Substitutions in a minibinder against a Halothiobacillus YqcC-like domain

Target, a YqcC-like domain-containing protein from an unclassified Halothiobacillus: MGGAIMASKTPSASELFSLLDEIAHILREIGLNTERPTDAAMASTAPFCFDTLAFHAWLEWVFLPRMQQTIEQERNLAAPCNIAPLAEYQFATYAEPTHHLLALLTELDTQINAYFHLPMENQK

Starting binder, 88 residues: LSLKQRLRKFLLKKLAKIFKEKGVSKQARRIVKYIVDEWFAFVEEPTDKPIDALVDAIKDMLEEFGVKIDAEKLKKDLKKELRKIKAQ

Predicted complex (target, then binder):
């Protein structure tokens, strides 16, 4: 957790890829990684694939790859990333130790929005 | 504004009225707003079936916070607005 990253308000793509990899690693470390869902399940038109995927499966197989591709292909985000409140709500009922995962998702919101020059959601 | 941006704006306006009327908590408002924003960011085309899925997800999430909405009316209003936008 070097202060050098925090000294720059605009993270590099490389720093974002490292954060995405760290989130994927924590999912595996705490036992929330899954087998790949079916293509049909991942193609759900419901938000977060609520009807077909557990939240942690959606994170692993849909959200993380999609965010990596967005950065790699230099595409824009249509709206700020603000996944941490949803993640906090979802993880509240998990038996697994999700505190570090939630902290990383909170950091991801900050770093992604800084990278894409999007406003941070600042709520009490 | 694009079709998706116009429809998103319409939906958020409807939800803001519901949130005020029903006294929806800040936590629930933030979560629902992100559900809407994420959906519009990644939906290919907001047609009738995807709209039903979005509204059902909003309804289910609000119910977890003790808030009941008329999901069928919201679906109908969104589809009507979509057709109005497409006619322009």
């Amino acid at each position: 957790m070097g202060g050098a990253i925090m000294a720059s308000k605009t993270p590099s793509a490389s720093e974002l890829f490292s954060l995405l990899d760290e989130i994927a690693h924590i999912l595996r470390e705490i036992g929330l990684n899954t087998e790949r869902p079916t293509d049909a399940a991942m193609a759900s038109t419901a938000p977060f694939c609520f009807d077909t995927l557990a939240f942690h499966a959606w994170l692993e197989w849909v959200f993380l790859p999609r965010m990596q591709q967005t950065i790699e292909q230099e595409r824009n985000l249509a709206a700020p990333c603000n996944i941490a409140p949803l993640a906090e709500y979802q993880f509240a009922t998990y038996a697994e130790p999700t505190h570090h995962l939630l902290a990383l998702l909170t950091e991801l919101d900050t770093q992604i929005n800084a990278y894409f020059h999007l406003p941070m959601e600042n709520q009490k | 504004l694009s079709l998706k941006q116009r429809l998103r704006k319409f939906l958020l306006k409807k939800l803001a009225k519901i949130f005020k009327e029903k006294g929806v908590s800040k936590q629930a408002r933030r979560i629902v707003k992100y559900i809407v924003d994420e959906w519009f960011a990644f939906v290919e085309e907001p047609t009738d079936k995807p709209i039903d899925a979005l509204v059902d997800a909003i309804k289910d999430m609000l119910e977890e916070f003790g808030v009941k909405i008329d999901a069928e009316k919201l679906k109908k209003d969104l589809k009507k607005e979509l057709r109005k936008i497409k006619a322009q």

The target site combines a loop carrying T45, A46, P47, F48 and F50, another around A79 and N82, and helical residues including W58, F63, R66, I83, P85, L86 and Y89. The binder covers this largely hydrophobic surface mainly with its second and third helices. All structures and binding outcomes here are computed predictions, not assay measurements.

The first candidate is R30->L/Y34->T, both in helix 2, and here is the call: predicted binding is up. Binder R30 lies against target E121 and Q123, hydrogen bonding to the latter, while leucine touches P85 and Q123. Binder Y34 covers target F48 and C81 through I83. Threonine gives up C81, adds L86 and hydrogen bonds to the N82 backbone. Nearby, binder E38 trades its salt bridge with target R66 for a hydrogen bond to the F48 backbone. A smaller residue at 34 may let the helix settle differently, though the substitutions are not tested separately. Both carry forward.

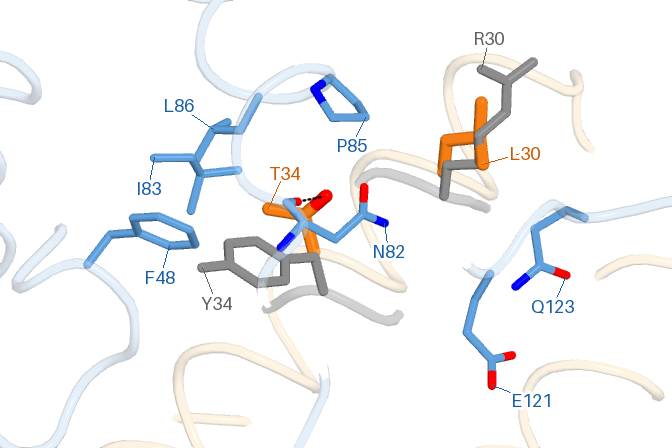
R30->L/Y34->T near target F48, N82, P85 and Q123, with old side chains gray, new ones orange and target residues blue. Here and below, any dashes link polar atoms that lie close in one sampled model; the text follows the consensus of the predictions, so the two can differ.

I'd call Q5->E, in helix 1, neutral for predicted binding. The glutamine only grazes target A78, and the glutamate has no lasting partner. A charge at the rim probably has little to gain or disturb, and Q5 stays.

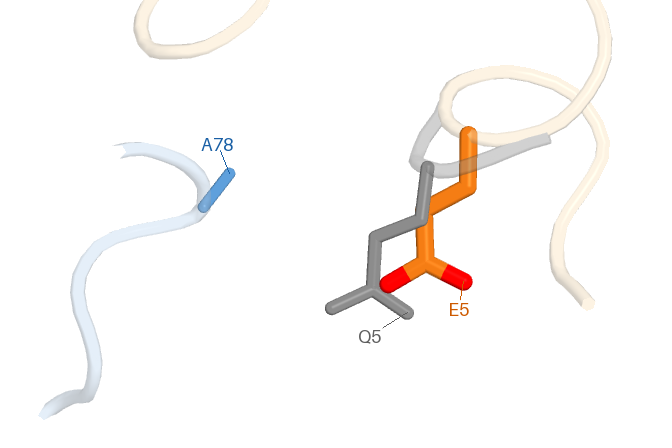
Q5->E beside target A78.

When introduced into helix 2, R29->F/I31->V impairs predicted binding relative to the best design so far. Neither residue at 29 engages the target consistently. Binder I31 sits against target P85, L86 and Y89, and valine, a carbon shorter, loses P85. Underfilling that hydrophobic patch is a plausible cause, although the new phenylalanine could also contribute.

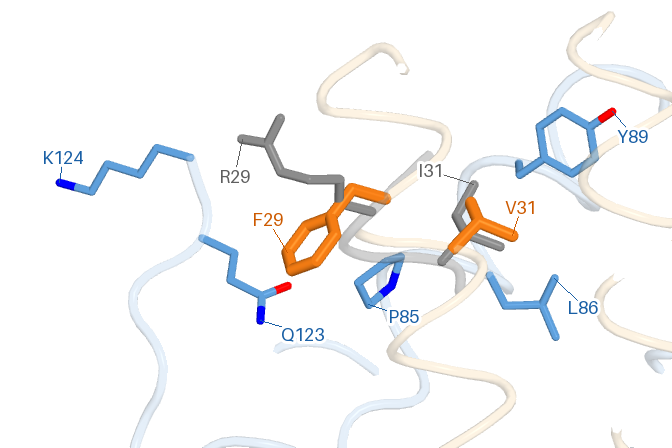
R29->F/I31->V with target P85, L86, Y89, Q123 and K124.

For I35->F/E64->D, the call is that predicted binding is sharply down. Binder I35, in helix 2, normally nestles against target P47, F48 and F50, while E64, in helix 3, hydrogen bonds to target Y89. The candidate cannot be placed reliably on the target, so there are no new contacts to interpret. The ring may be too bulky, the aspartate too short, or both.

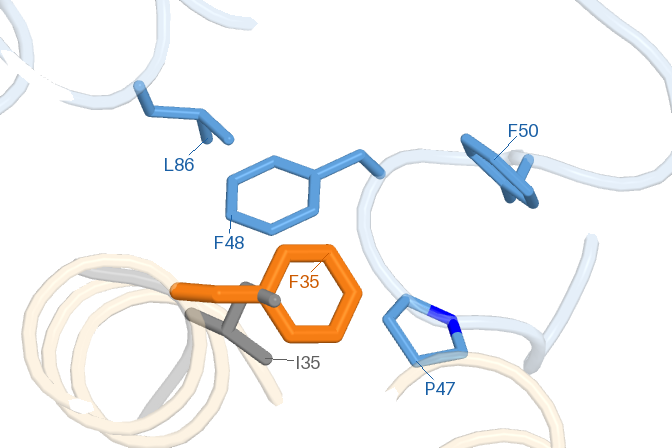
I35->F with target P47, F48, F50 and L86.

I'd call R29->K a wash for predicted binding. Lysine preserves the positive charge at this helix 2 position and, like arginine, finds no regular partner on the target. The best design so far keeps R29.

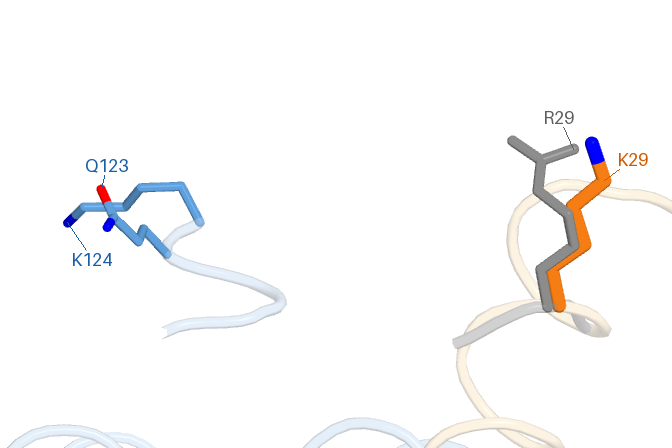
R29->K with target Q123 and K124.

Putting A57->L into helix 3 severely impairs predicted binding. Leucine touches the same target residues as alanine, P47 and F50, but binder I35 loses its contact with F50. My reading is that a methyl group already fills this space, and the larger side chain props the surfaces apart. Being more hydrophobic is little help if there is no room.

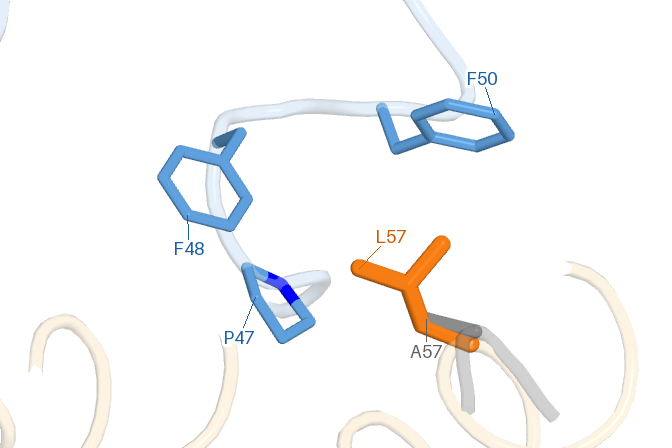
A57->L against target P47, F48 and F50.

The call for L54->V/F65->L, both in helix 3, is that predicted binding is down. Position 54 still touches target P47, and 65 still touches Y89. Elsewhere, binder I31 loses target L86, and binder K33 loses a salt bridge to E121. Both substitutions remove hydrophobic bulk, which may loosen the support behind helix 2, but I can't assign the loss to either one.

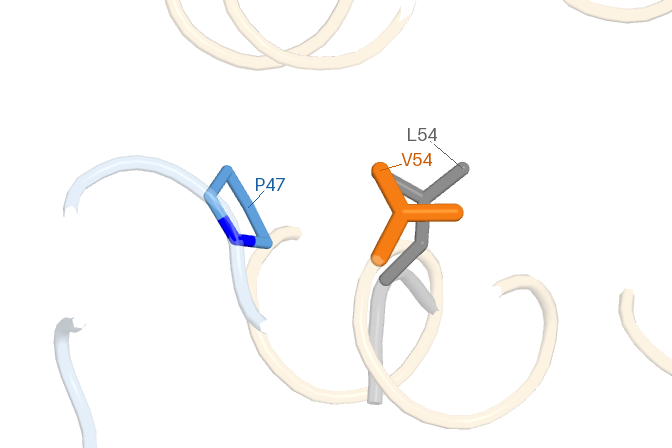
L54->V beside target P47.

I'd call R29->K/E38->Y a loser for predicted binding. Position 29 remains out of contact. In the best design so far, binder E38 lies against target P47, F48 and W58 and hydrogen bonds to the F48 backbone. Tyrosine gives up that bond and P47, reaching F63 and hydrogen bonding to W58 and R66 instead. Binder W39 and P50 also let go of target T45. Since R29->K is neutral alone, the tyrosine is the likely cause.

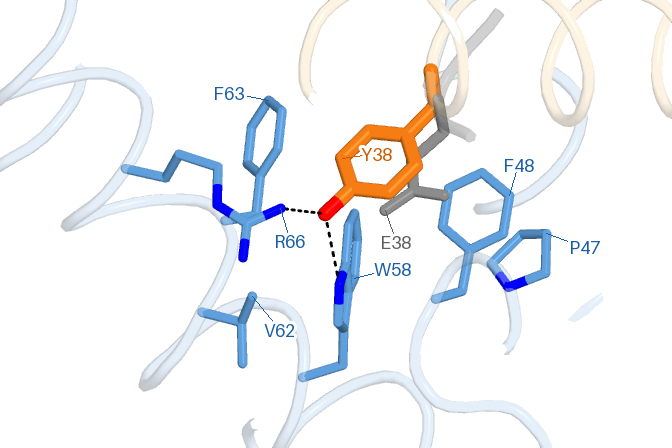
E38->Y among target P47, F48, W58, F63 and R66.

Introduced by itself, E38->Y also impairs predicted binding. The ring again sits against target F48 and W58, with hydrogen bonds to W58 and R66. Binder D37 gains a bond to target N82, and binder F42 shifts from F63 to L77, but the F48 backbone bond and the W39 and P50 contacts with T45 disappear. The new interactions apparently do not make up for a weaker hold on that loop.

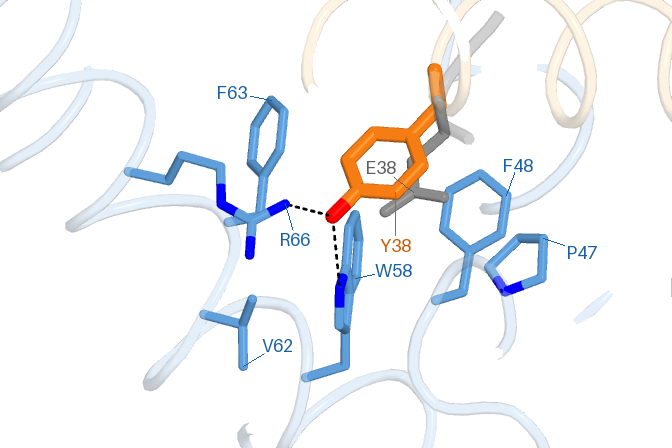
E38->Y with target F48, W58, V62, F63 and R66.

Here is the call for E38->D: predicted binding is down. Aspartate keeps the charge and still touches target F48 and W58, but loses P47 and the F48 backbone bond. This suggests that charge alone is insufficient, and that glutamate's extra methylene delivers the carboxylate to the backbone.

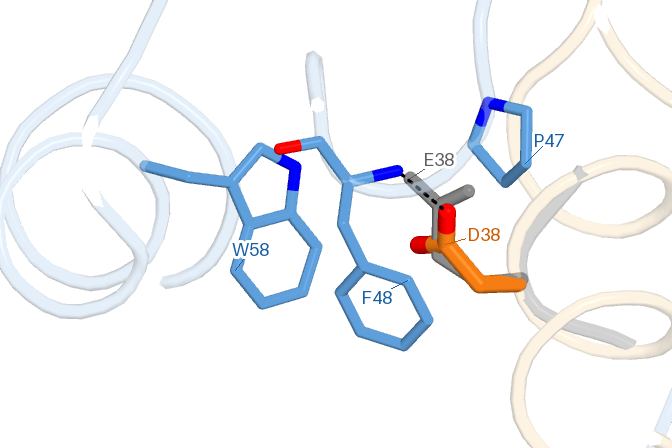
E38->D with target P47, F48 and W58.

I'd call I35->W/E38->G a heavy loser for predicted binding. Tryptophan keeps the isoleucine's contacts with target P47, F48 and F50 and extends to L86, while binder I31 loses L86 and binder T34 loses I83. Glycine hardly reaches F48, has no side chain to bond with its backbone, and tends to destabilize helices. Crowding at 35 and a gap at 38 could both matter.

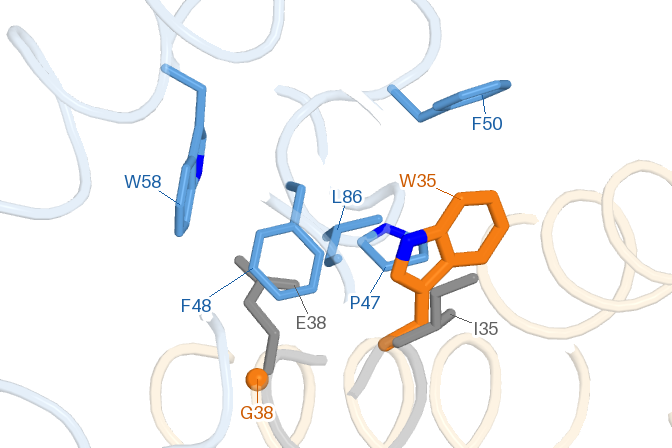
I35->W/E38->G with target P47, F48, F50, W58 and L86.

When introduced into helix 2, L30->R/I31->L improves predicted binding. The restored arginine only brushes target P85, E121 and N122, where leucine touched P85 and Q123. Binder L31 meets the same P85, L86 and Y89 as isoleucine, and binder T34 actually loses its bond to the N82 backbone. The contacts don't explain the gain. Leucine's greater helix propensity or a polar residue at the rim might help. Both substitutions join the best design so far.

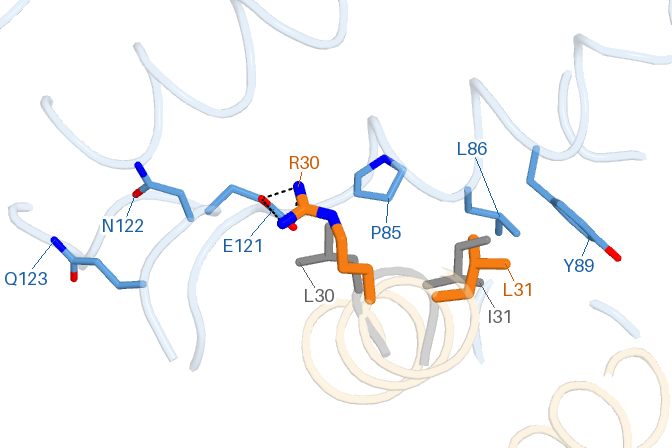
L30->R/I31->L with target P85, L86, Y89, E121 and N122.

The call for I85->L, in the binder's fourth helix, is that predicted binding is flat. Neither side chain holds a contact with the target, so little change is expected from exchanging these similar hydrophobic residues. Binder I85 stays.

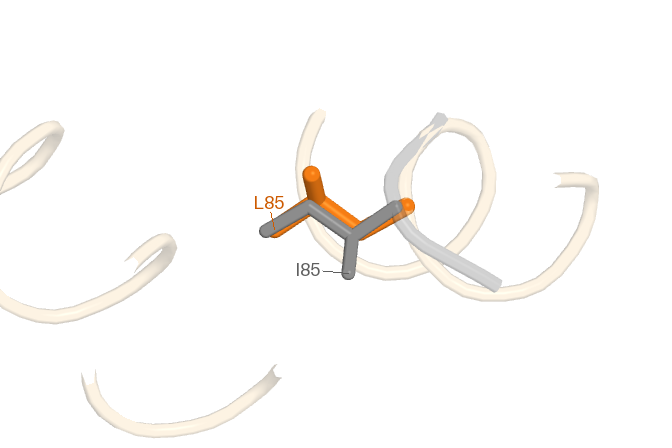
I85->L, with no target residue close enough to be drawn.

I'd call P50->F/L54->W, in helix 3, a major loser for predicted binding. Phenylalanine touches target T45 as proline did, and tryptophan keeps leucine's P47 contact while adding a bond to the T45 backbone. However, binder I35 loses target F50, and binder E38 leaves P47 and the F48 backbone for a salt bridge with R66. The added bulk seems to dislodge helix 2 from the loop, despite binder T34 regaining its N82 bond.

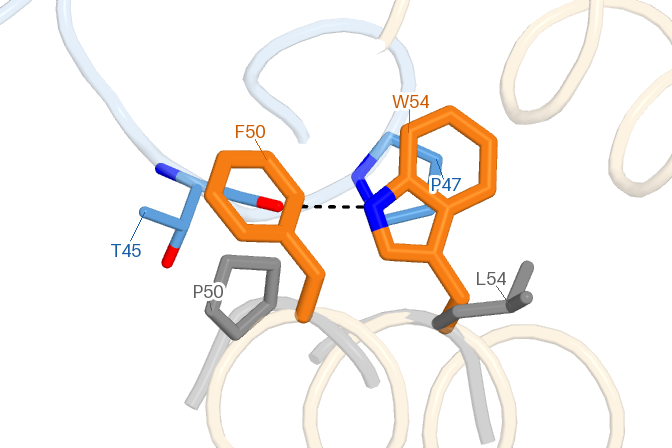
P50->F/L54->W beside target T45 and P47.

Introducing E38->Y/A53->S strongly impairs predicted binding. Tyrosine keeps target P47, F48 and W58, but hydrogen bonds to W58 in place of the F48 backbone. In helix 3, serine keeps alanine's contact with target A46 and adds a bond to T45, while binder W39 loses its own bond to the T45 backbone. The drop is larger than with tyrosine alone earlier, so serine may add a cost, though the parent design has changed in between.

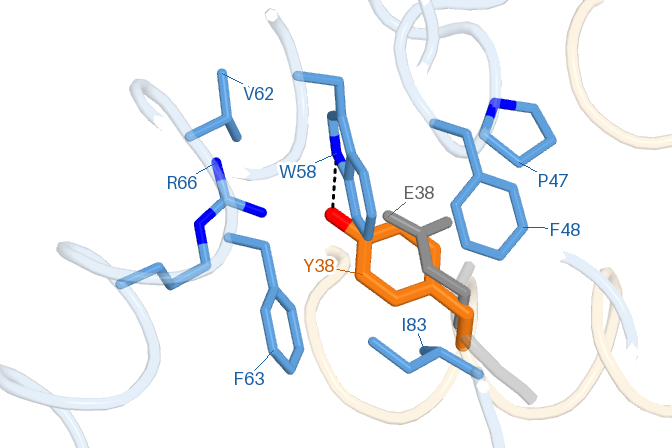
E38->Y with target P47, F48, W58, F63 and I83.

Here is the call for T34->S: predicted binding is up. In the best design so far, the threonine touches target F48, I83 and L86 without bonding to N82. Serine gives up those contacts, touches P85 and restores the hydrogen bond to the N82 backbone. Removing the methyl group probably lets the hydroxyl approach more comfortably, and serine is also more at home in a helix than beta-branched threonine. S34 carries forward.

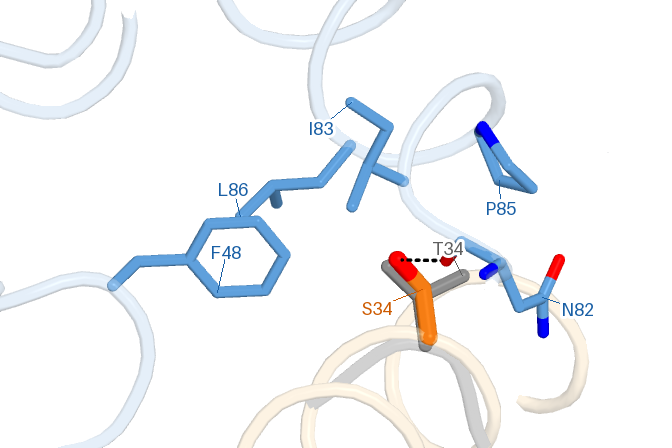
T34->S with target F48, N82, I83, P85 and L86.

I'd call E38->K/F42->Q a big loser for predicted binding. Lysine stays against target F48 and W58 but loses P47 and the backbone bond, and it brings positive charge near target R66. Binder F42, also in helix 2, rests on target F63, R66 and M67, whereas glutamine only skims that area. Either the charge reversal or the loss of aromatic packing could be costly.

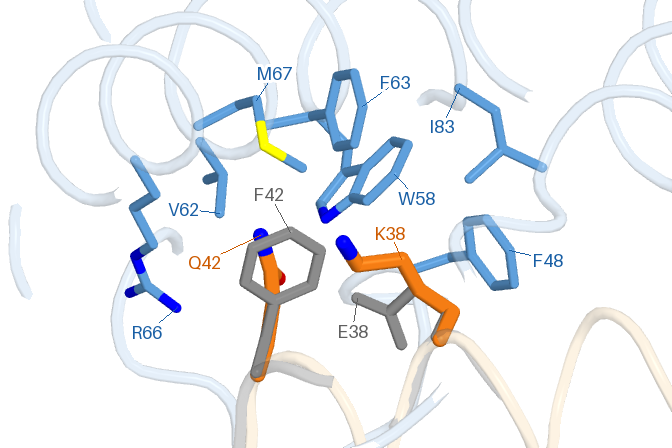
E38->K/F42->Q with target F48, W58, F63, R66 and M67.

When introduced together, R30->I/E38->Y impairs predicted binding. Isoleucine touches target P85 just as arginine does. Tyrosine spreads across target P47, F48, W58, F63 and I83 and hydrogen bonds to W58, yet again lacks the F48 backbone bond. That fits the other tyrosine candidates, although the isoleucine's share is unknown.

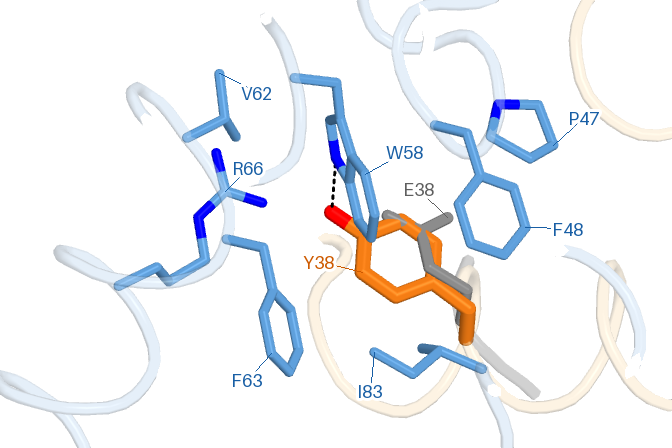
E38->Y with target P47, F48, W58, F63, R66 and I83.

The best design overall is the one produced by T34->S. It differs from the start only by I31->L/Y34->S, since position 30 returns to arginine. Its predicted binding is far better than the starting binder's, and the interface is modelled with confidence.

Final binder: LSLKQRLRKFLLKKLAKIFKEKGVSKQARRLVKSIVDEWFAFVEEPTDKPIDALVDAIKDMLEEFGVKIDAEKLKKDLKKELRKIKAQ

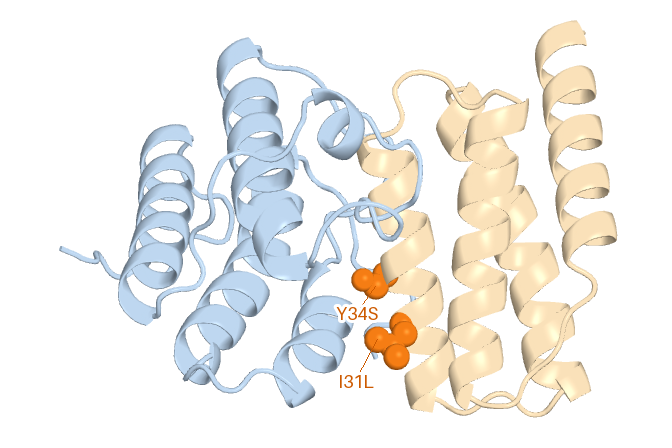
The final complex, with the target pale blue, the binder pale orange and side chains that differ from the start as orange spheres.

Against this target, the predictions favor a close fit around the loop from T45 to F50. Binder position 38 is best as glutamate, which reaches the target's F48 backbone. Aspartate and tyrosine each fare worse alone, and every replacement tried loses that bond. Position 57 should stay as small as alanine against target P47 and F50. Isoleucine at 35 covers the same loop, and both candidates with an aromatic there do badly, though each has a second substitution. Binder W39, P50, A53 and L54 complete this part of the interface.

Around target N82 and P85, the predictions favor a small hydroxyl side chain at binder position 34, preferably serine, with leucine at 31 against target P85, L86 and Y89. The final model also has binder F42 on target F63, R66 and M67, and binder M61, E64 and F65 around target Y89, though none of these is tested alone. Conservative changes at binder positions 5, 29 and 85 make little predicted difference. Avoid extra bulk against the P47 loop, and be wary of new contacts that come at the expense of the hydrogen bonds to the target's T45 and F48 backbone.